Fitting a nanobody to a STAS/SEC14 domain protein

The chemical problem at this site was a mixture of greasy and polar side chains, spread across helix and loops. Burying hydrocarbon is generally favorable, but covering a charged or polar group costs it its water, so a binder has to offer something in return. The target was a STAS/SEC14 domain-containing protein from Bacillota, possibly just one domain of it, and the binder was a nanobody. Every structure and binding effect described here was computed, not measured.

Target sequence: MVKYQGKNSNYQLNVDKVKKVFHAQASGFFSEEDGASFLKDYDAITKTFPSKDYALVIDAAELKPSSPAVANMLGTLLQRYMEVPFKSRFLVTQGNIVTISQFKRLGKEIPGWTESVQYVDNFDDALKGI

Starting nanobody: QVKLQESGGGLVQPGGSLRLSCASSVPVSNMVYMGWYRQAPGKQRELVAGIFDDGFTFYADSVKGRFTISRDDAKNTVFLQMNSLTTEDTAVYYCNAVSVSGGSAREYWGQGTQVTVSS

The two are predicted to dock like this:
């Protein structure tokens, strides 16, 4: 498990080998430093397990709107979520329309995003779809 | 300190139109997101419409096709054009904004403006 606490943000990256879930949770207002740290930790941790057997669960219901620079980094991250060959992909939104809209806006530019990422209300709903 | 001031609320008949304004004490170009929320008596505050700094807009399903959010950087103002109003649109409407300065984000709310749709 990787944990990070920024000034106005936090994230956790967890590999559950029993459920075969990679859980990426992010909250708050990310700075550029926070975004760079996330990308580095994501790239490192996804090399440590057989991603083809794992579901990706993006838990971003509490992620706040980003500056333009951080939004570009989020777009890079969405591309990398598609480049790692996960078995399935879920986005946990908890019905947050601002969160849903931000990911739809950025995901439109990412090949395969709209077709493969399932938007769900909560983590338990993602687990049911695995 | 950022201040948001809503105006343009009032009493209107069903089928009528109103235009709400949210004036900002700082340039709206400093906002990464601005939105309108509403709260009817006895209900929770709900999103109505939002606009990101790149011009991307989004709406609650209940208002799609009837309401239009826009911003005018020269006037430091965000607008909500409300057409085809029904009694279900009766609420206090709040302006919301998120700005980023020096790597920190801050959220701001206006005091609200009443919209009443009644015969």
């Amino acid at each position: 498990m990787v944990k990070y606490q920024g000034k106005n943000s936090n994230y956790q990256l967890n590999v559950d080998k029993v459920k075969k879930v990679f859980h990426a949770q992010a909250s708050g207002f990310f700075s550029e430093e926070d975004g760079a740290s996330f990308l580095k930790d994501y790239d490192a941790i996804t090399k440590t397990f057989p991603s083809k057997d794992y579901a990706l669960v993006i838990d971003a219901a509490e992620l706040k709107p980003s500056s333009p620079a951080v939004a570009n980094m989020l777009g890079t991250l969405l591309q990398r979520y598609m480049e790692v060959p996960f078995k399935s992909r879920f986005l946990v939104t908890q019905g947050n329309i601002v969160t849903i809209s931000q990911f739809k806006r950025l995901g439109k530019e990412i090949p395969g995003w709209t077709e493969s990422v399932q938007y769900v209300d909560n983590f338990d709903d993602a687990l049911k779809g695995i | 300190q950022v201040k948001l001031q809503e105006s343009g609320g009032g009493l209107v008949q069903p089928g009528g139109s109103l235009r709400l304004s949210c004036a900002s004490s700082v340039p709206v170009s400093n906002m990464v997101y601005m939105g309108w929320y509403r709260q009817a008596p006895g209900k929770q505050r709900e999103l109505v419409a939002g606009i990101f700094d790149d011009g991307f807009t989004f709406y609650a399903d209940s208002v799609k096709g009837r309401f239009t959010i826009s911003r005018d950087d020269a006037k430091n103002t965000v607008f909500l054009q409300m057409n085809s109003l029904t009694t279900e649109d009766t609420a206090v409407y709040y302006c919301n904004a998120v700005s980023v300065s020096g790597g920190s984000a801050r959220e701001y709310w206006g005091q609200g403006t009443q919209v009443t749709v009644s015969s």

Residues were numbered sequentially along each chain, without an antibody numbering scheme. All mutations were in the nanobody, and each variant was built on and compared with the baseline, meaning the best design so far. The first baseline was the starting sequence, for which the prediction found no reliable binding position.

Variant 1, with Y33F in CDR1 and D53G and D54N in CDR2, was predicted to reduce affinity for the target. It removed a hydroxyl and two negative charges. Neither it nor the baseline docked convincingly, so there were no contacts to explain the decline.

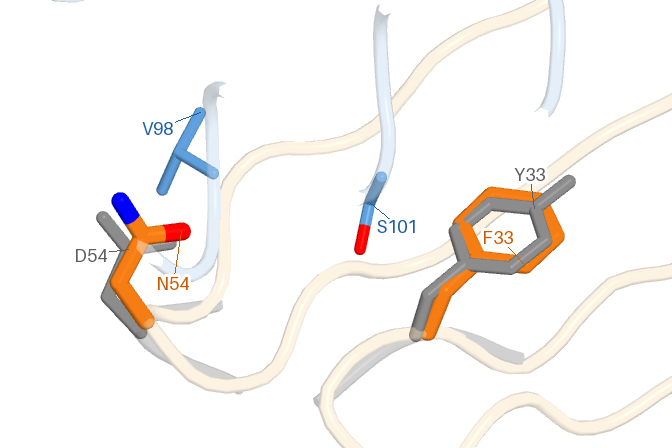
Y33F and D54N near target V98 and S101, with the old binder laid onto the new pose; old side chains are gray, new ones orange and target residues blue. Only one of the repeated predictions is pictured each time, with dashes for its possible hydrogen bonds; the text goes by what most predictions agree on, which may be fewer bonds.

Variant 2, with F52Y and D54E in CDR2, showed reduced binding in the calculation. These were conservative mutations, adding a hydroxyl to a ring and lengthening an acid. The placement remained uncertain and offered no structural explanation.

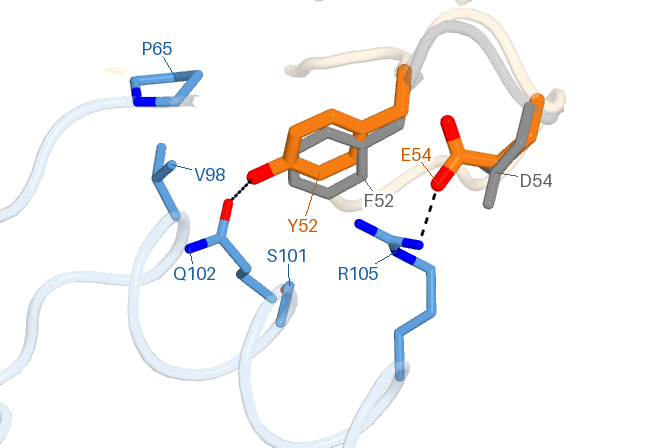
F52Y and D54E with target P65, V98, S101, Q102 and R105.

In variant 3, with Y33W, F52M and the CDR3 mutation G103N, predicted binding went down. A larger ring, a flexible sulfur-containing chain and a small amide still produced no dependable complex to interpret. The starting sequence remained the baseline.

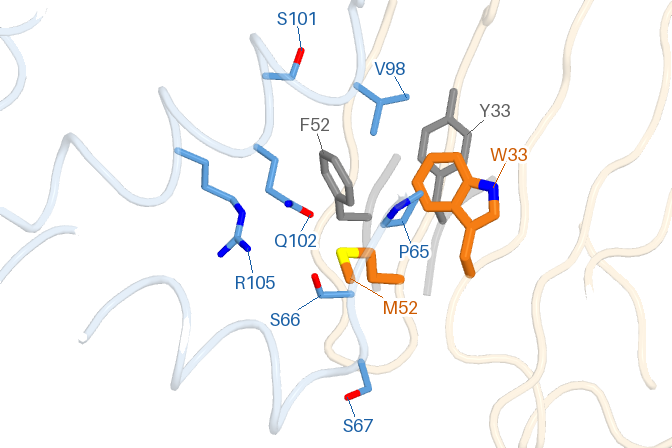
F52M and Y33W with target P65, S66, S67, V98, S101, Q102 and R105.

What F52W, F56Y and A105L did in variant 4, basically, was give predicted binding a large boost. A well-defined complex appeared where there had been none. In CDR2, W52 lay against target P65, V98, Q102 and R105 and hydrogen bonded to S101, while Y56 rested along target S101, K104, R105 and K108. In CDR3, L105 met target F29 and P65.

Tryptophan plausibly suited this spot because it combines a broad hydrophobic face with a hydrogen bond donor, and tyrosine can lie along the hydrocarbon stems of lysine and arginine. Leucine also offered more greasy surface than alanine. The credit could not be divided among them, and all three went into the new baseline.

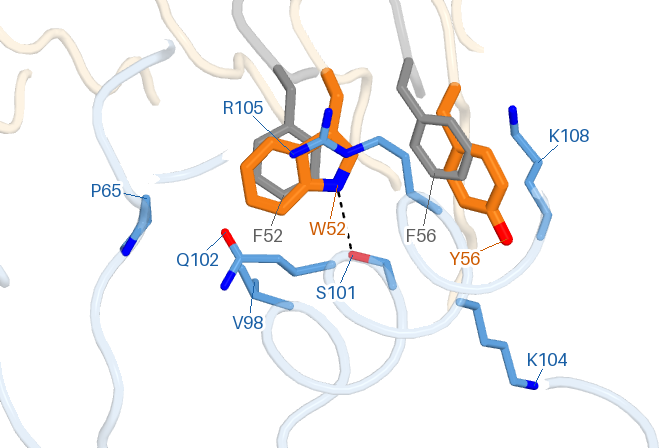
F52W and F56Y with target P65, V98, S101, Q102, K104, R105 and K108.

Under D54H, Y56H and G103Q, in variant 5, predicted affinity went down sharply. The binder's D54 had formed a salt bridge with target R105, Y56 had covered the basic stretch of helix, and G103 had only grazed target F29. The variant had no reliable placement. Losing an acid and shrinking a ring beside the same arginine was a likely cause, though the glutamine could not be excluded.

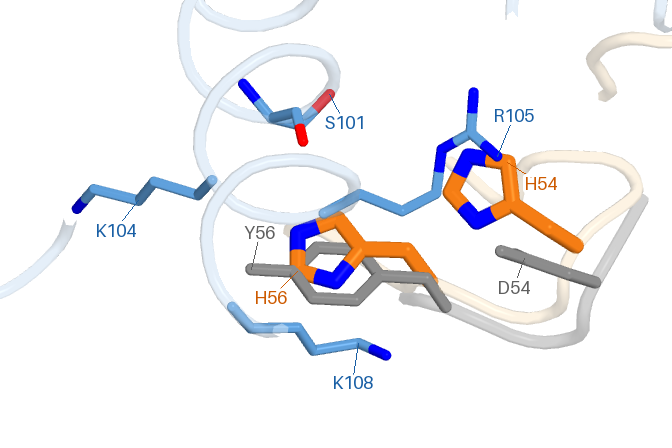
Y56H and D54H with target S101, K104, R105 and K108, the variant laid onto the earlier design's pose.

Variant 6, with Y56L and S104A, was predicted to reduce affinity greatly, and the defined complex disappeared. The binder's S104, in CDR3, had hardly reached target F29, so suspicion fell mainly on position 56. Leucine kept the hydrophobic character, but probably could not replace a flat, polar-tipped ring against target K104, R105 and K108.

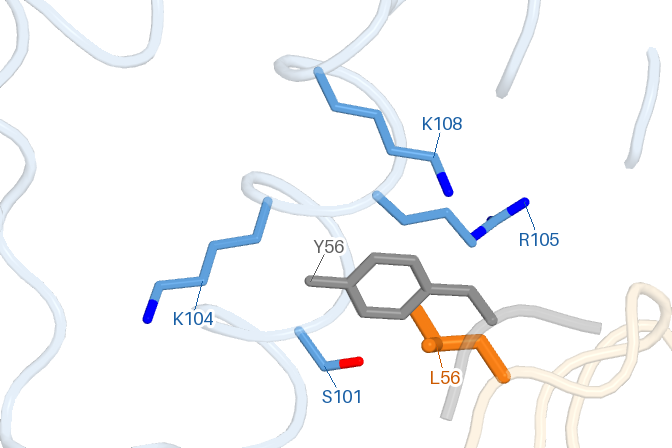
Y56L with target S101, K104, R105 and K108.

Variant 7, with F58I, V98A and S104P, showed much weaker modelled binding and could not be placed with confidence. The binder's F58, in CDR2, had covered target I97, V98 and S101, and its own V98, in CDR3, had leaned on target P65. Both mutations trimmed hydrophobic surface, while proline restricted the CDR3 backbone. Any of these could have contributed.

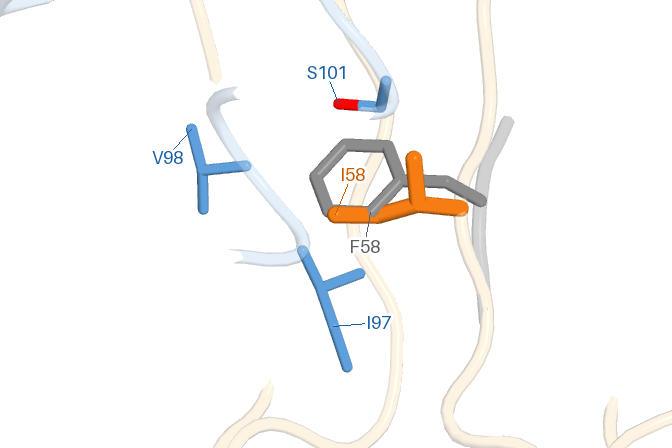
F58I with target I97, V98 and S101, the variant laid onto the earlier design's pose.

In variant 8, with Y33D, Y56Q and F58H, predicted binding went down. The nanobody also moved to a different position. Its Y33 had sat against target P65 and V98, whereas D33 met target T48, and neither Q56 nor H58 kept a consistent contact. Making three aromatic positions more polar apparently left too little to hold the original site.

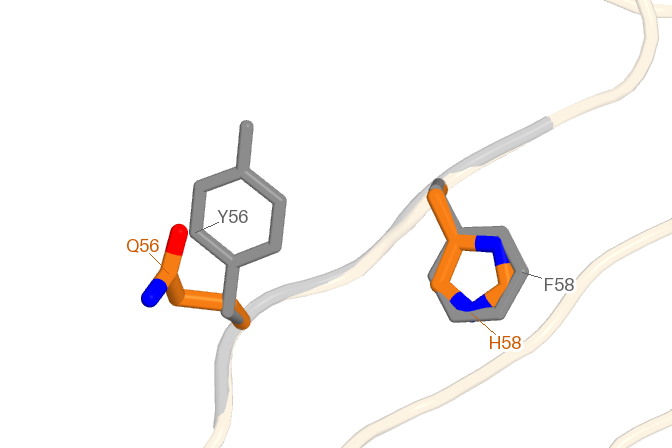
Y56Q and F58H, with the old binder laid onto the new pose and no target residue close enough to draw.

What Y56K, V98Y and V100N did in variant 9 was greatly reduce predicted binding. No trustworthy complex remained. Lysine put a positive charge where Y56 had faced target lysines and arginine, which may have been repulsive. In CDR3, a bulky ring replaced the valine beside target P65, and an amide replaced V100, which had rested on target F29 and S67.

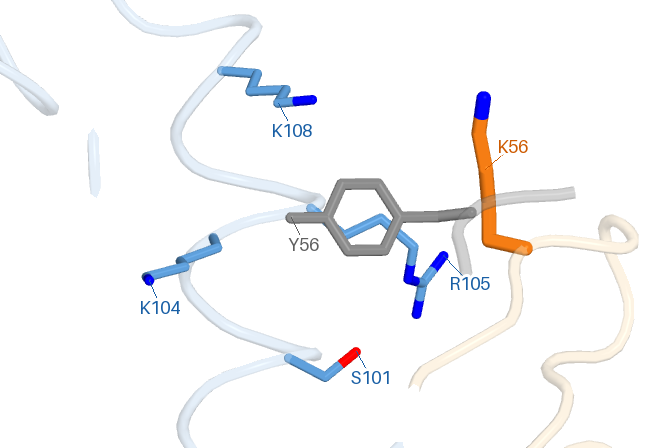
Y56K with target S101, K104, R105 and K108.

Under Y56N and F58I, in variant 10, computed affinity fell steeply. The docking again became uncertain. Together, the binder's two rings had covered the target helix from I97 to K108, and a short amide and a branched aliphatic chain presumably could not span that surface. Variant 4 remained the baseline.

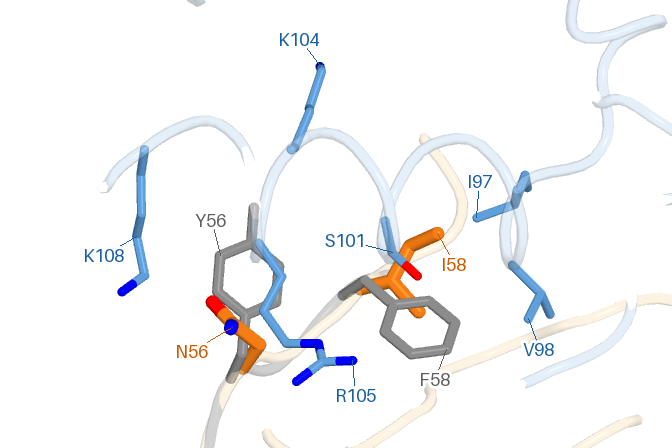
Y56N and F58I with target I97, V98, S101, K104, R105 and K108, the variant laid onto the earlier design's pose.

Variant 11, with V32I and G103D, was predicted to enhance affinity greatly. In CDR1, I32 only skimmed target P65, S66 and P68, just as valine had. The visible change was in CDR3, where G103 had grazed target F29 but D103 lay against target K7, formed a salt bridge with it and made a backbone hydrogen bond to N8.

That suggested a new charged anchor on a target loop, one that neutral asparagine or glutamine could not have supplied. The aspartate was never tested alone, however. Both mutations were carried into the new baseline.

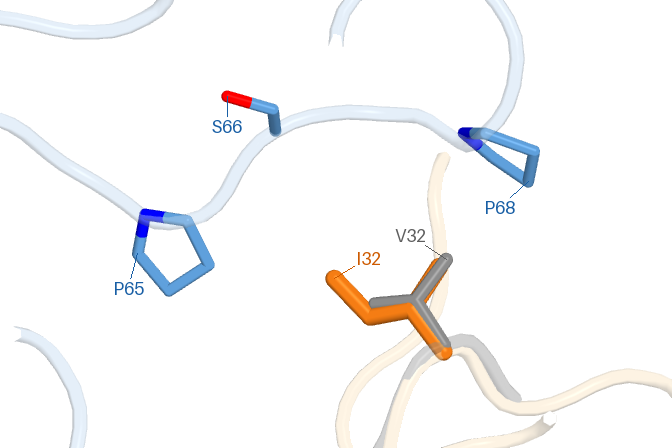
V32I with target P65, S66 and P68.

Variant 12, with D54E and D103G, showed greatly reduced binding in the model and no reliable placement. The reversion removed the acid that had paired with target K7, and glutamate lengthened the one paired with target R105. Since variant 4 had docked well with G103, the extra length at 54 may also have mattered, as salt bridges depend on geometry as well as charge.

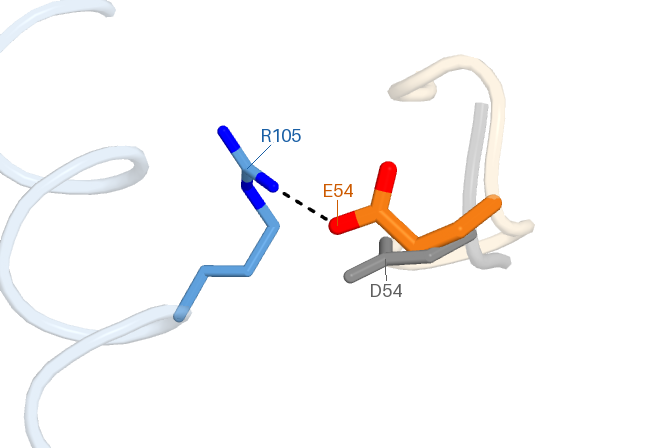
D54E with target R105.

In variant 13, with N30R, V98L and S104E, predicted binding stayed about where it was. Binder position 30, in CDR1, had no lasting target contact with either residue, and E104 merely brushed target F29, like the serine. The binder's L98 reached target P65, which its valine no longer did in this baseline, but Y33 lost its packing on target P65 and V98. The gain and loss may have cancelled, and the mutations were not kept.

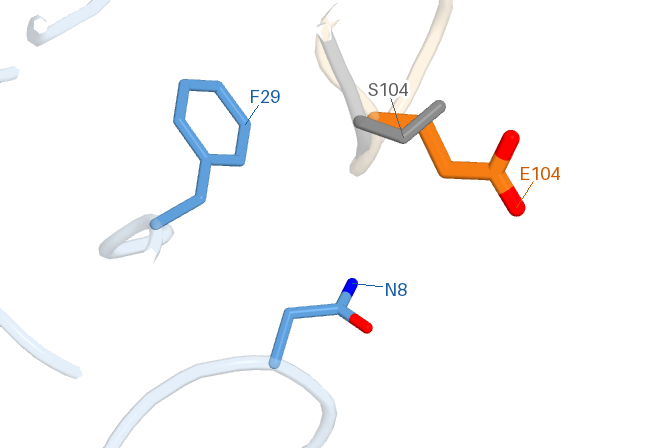
S104E with target N8 and F29.

What S104R and L105I did in variant 14 was cut predicted binding substantially. The binder's R104 stayed marginal to target F29. L105 had lain against target F29 and K64, whereas I105 met F29 and P65, and the backbone hydrogen bond from D103 to target N8 was lost. Isoleucine's branching near the backbone may have shifted CDR3, or the added positive charge may have been unwelcome near a lysine-bearing surface.

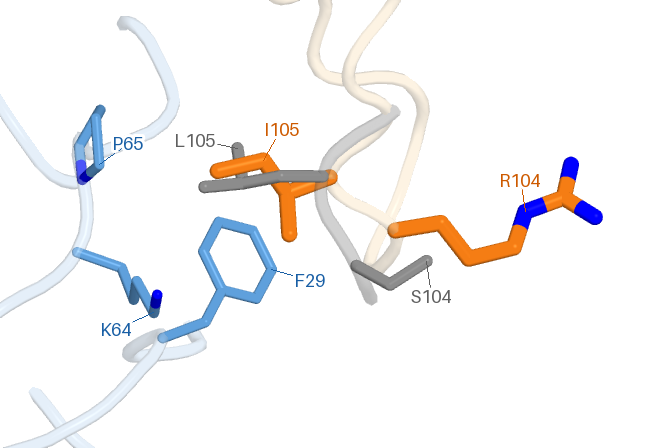
L105I and S104R with target F29, K64 and P65.

Under Y33L and S104E, in variant 15, predicted affinity held roughly steady. The binder's L33 only lightly touched target P65 and V98, where tyrosine had packed, and E104 again just brushed target F29. This suggested that the ring at 33 was dispensable, unless the glutamate masked a loss. The baseline was unchanged.

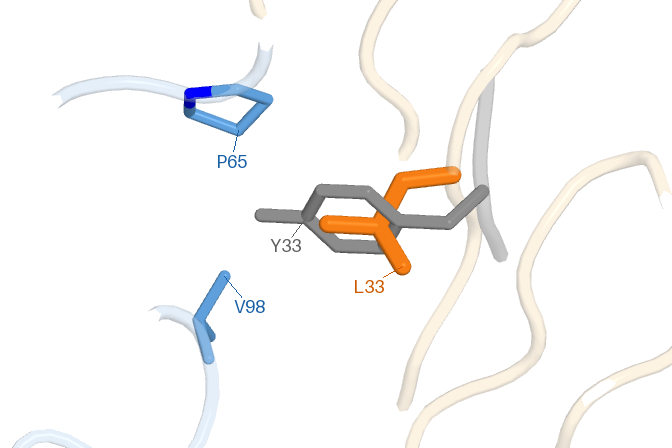
Y33L with target P65 and V98.

The best design overall was variant 11, carrying V32I, F52W, F56Y, G103D and A105L. It had a confidently modelled interface and was predicted to bind far better than the start.

Final nanobody: QVKLQESGGGLVQPGGSLRLSCASSVPVSNMIYMGWYRQAPGKQRELVAGIWDDGYTFYADSVKGRFTISRDDAKNTVFLQMNSLTTEDTAVYYCNAVSVSGDSLREYWGQGTQVTVSS

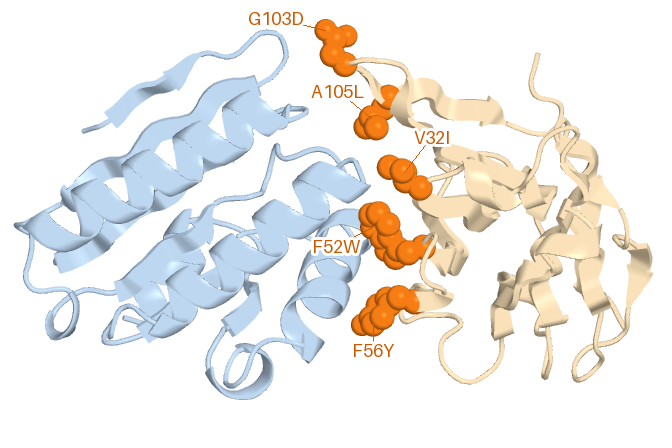
The whole final complex, with the target pale blue, the binder pale orange and side chains that differ from the start as orange spheres.

For this target, the predictions favored an aromatic CDR2 laid along the helix. That meant W52 against target P65, V98, Q102 and R105 with a hydrogen bond to S101, Y56 along target K104, R105 and K108, and F58 over target I97, V98 and S101. Framework L47 added cover for target I97. They also favored short acids facing the target's positive charges, with D53 and D54 pairing with R105 and D103 with K7, and aliphatic V100 and L105 against target F29.

Binder positions 30, 33 and 98 showed some tolerance, and 104 accepted glutamate. The predictions disfavored variants that gave up the CDR2 rings, removed or lengthened the acids, put positive charge at 56 or 104, or swapped L105 for isoleucine. Because mutations always came in groups, these preferences were firmer as a pattern than for any single residue.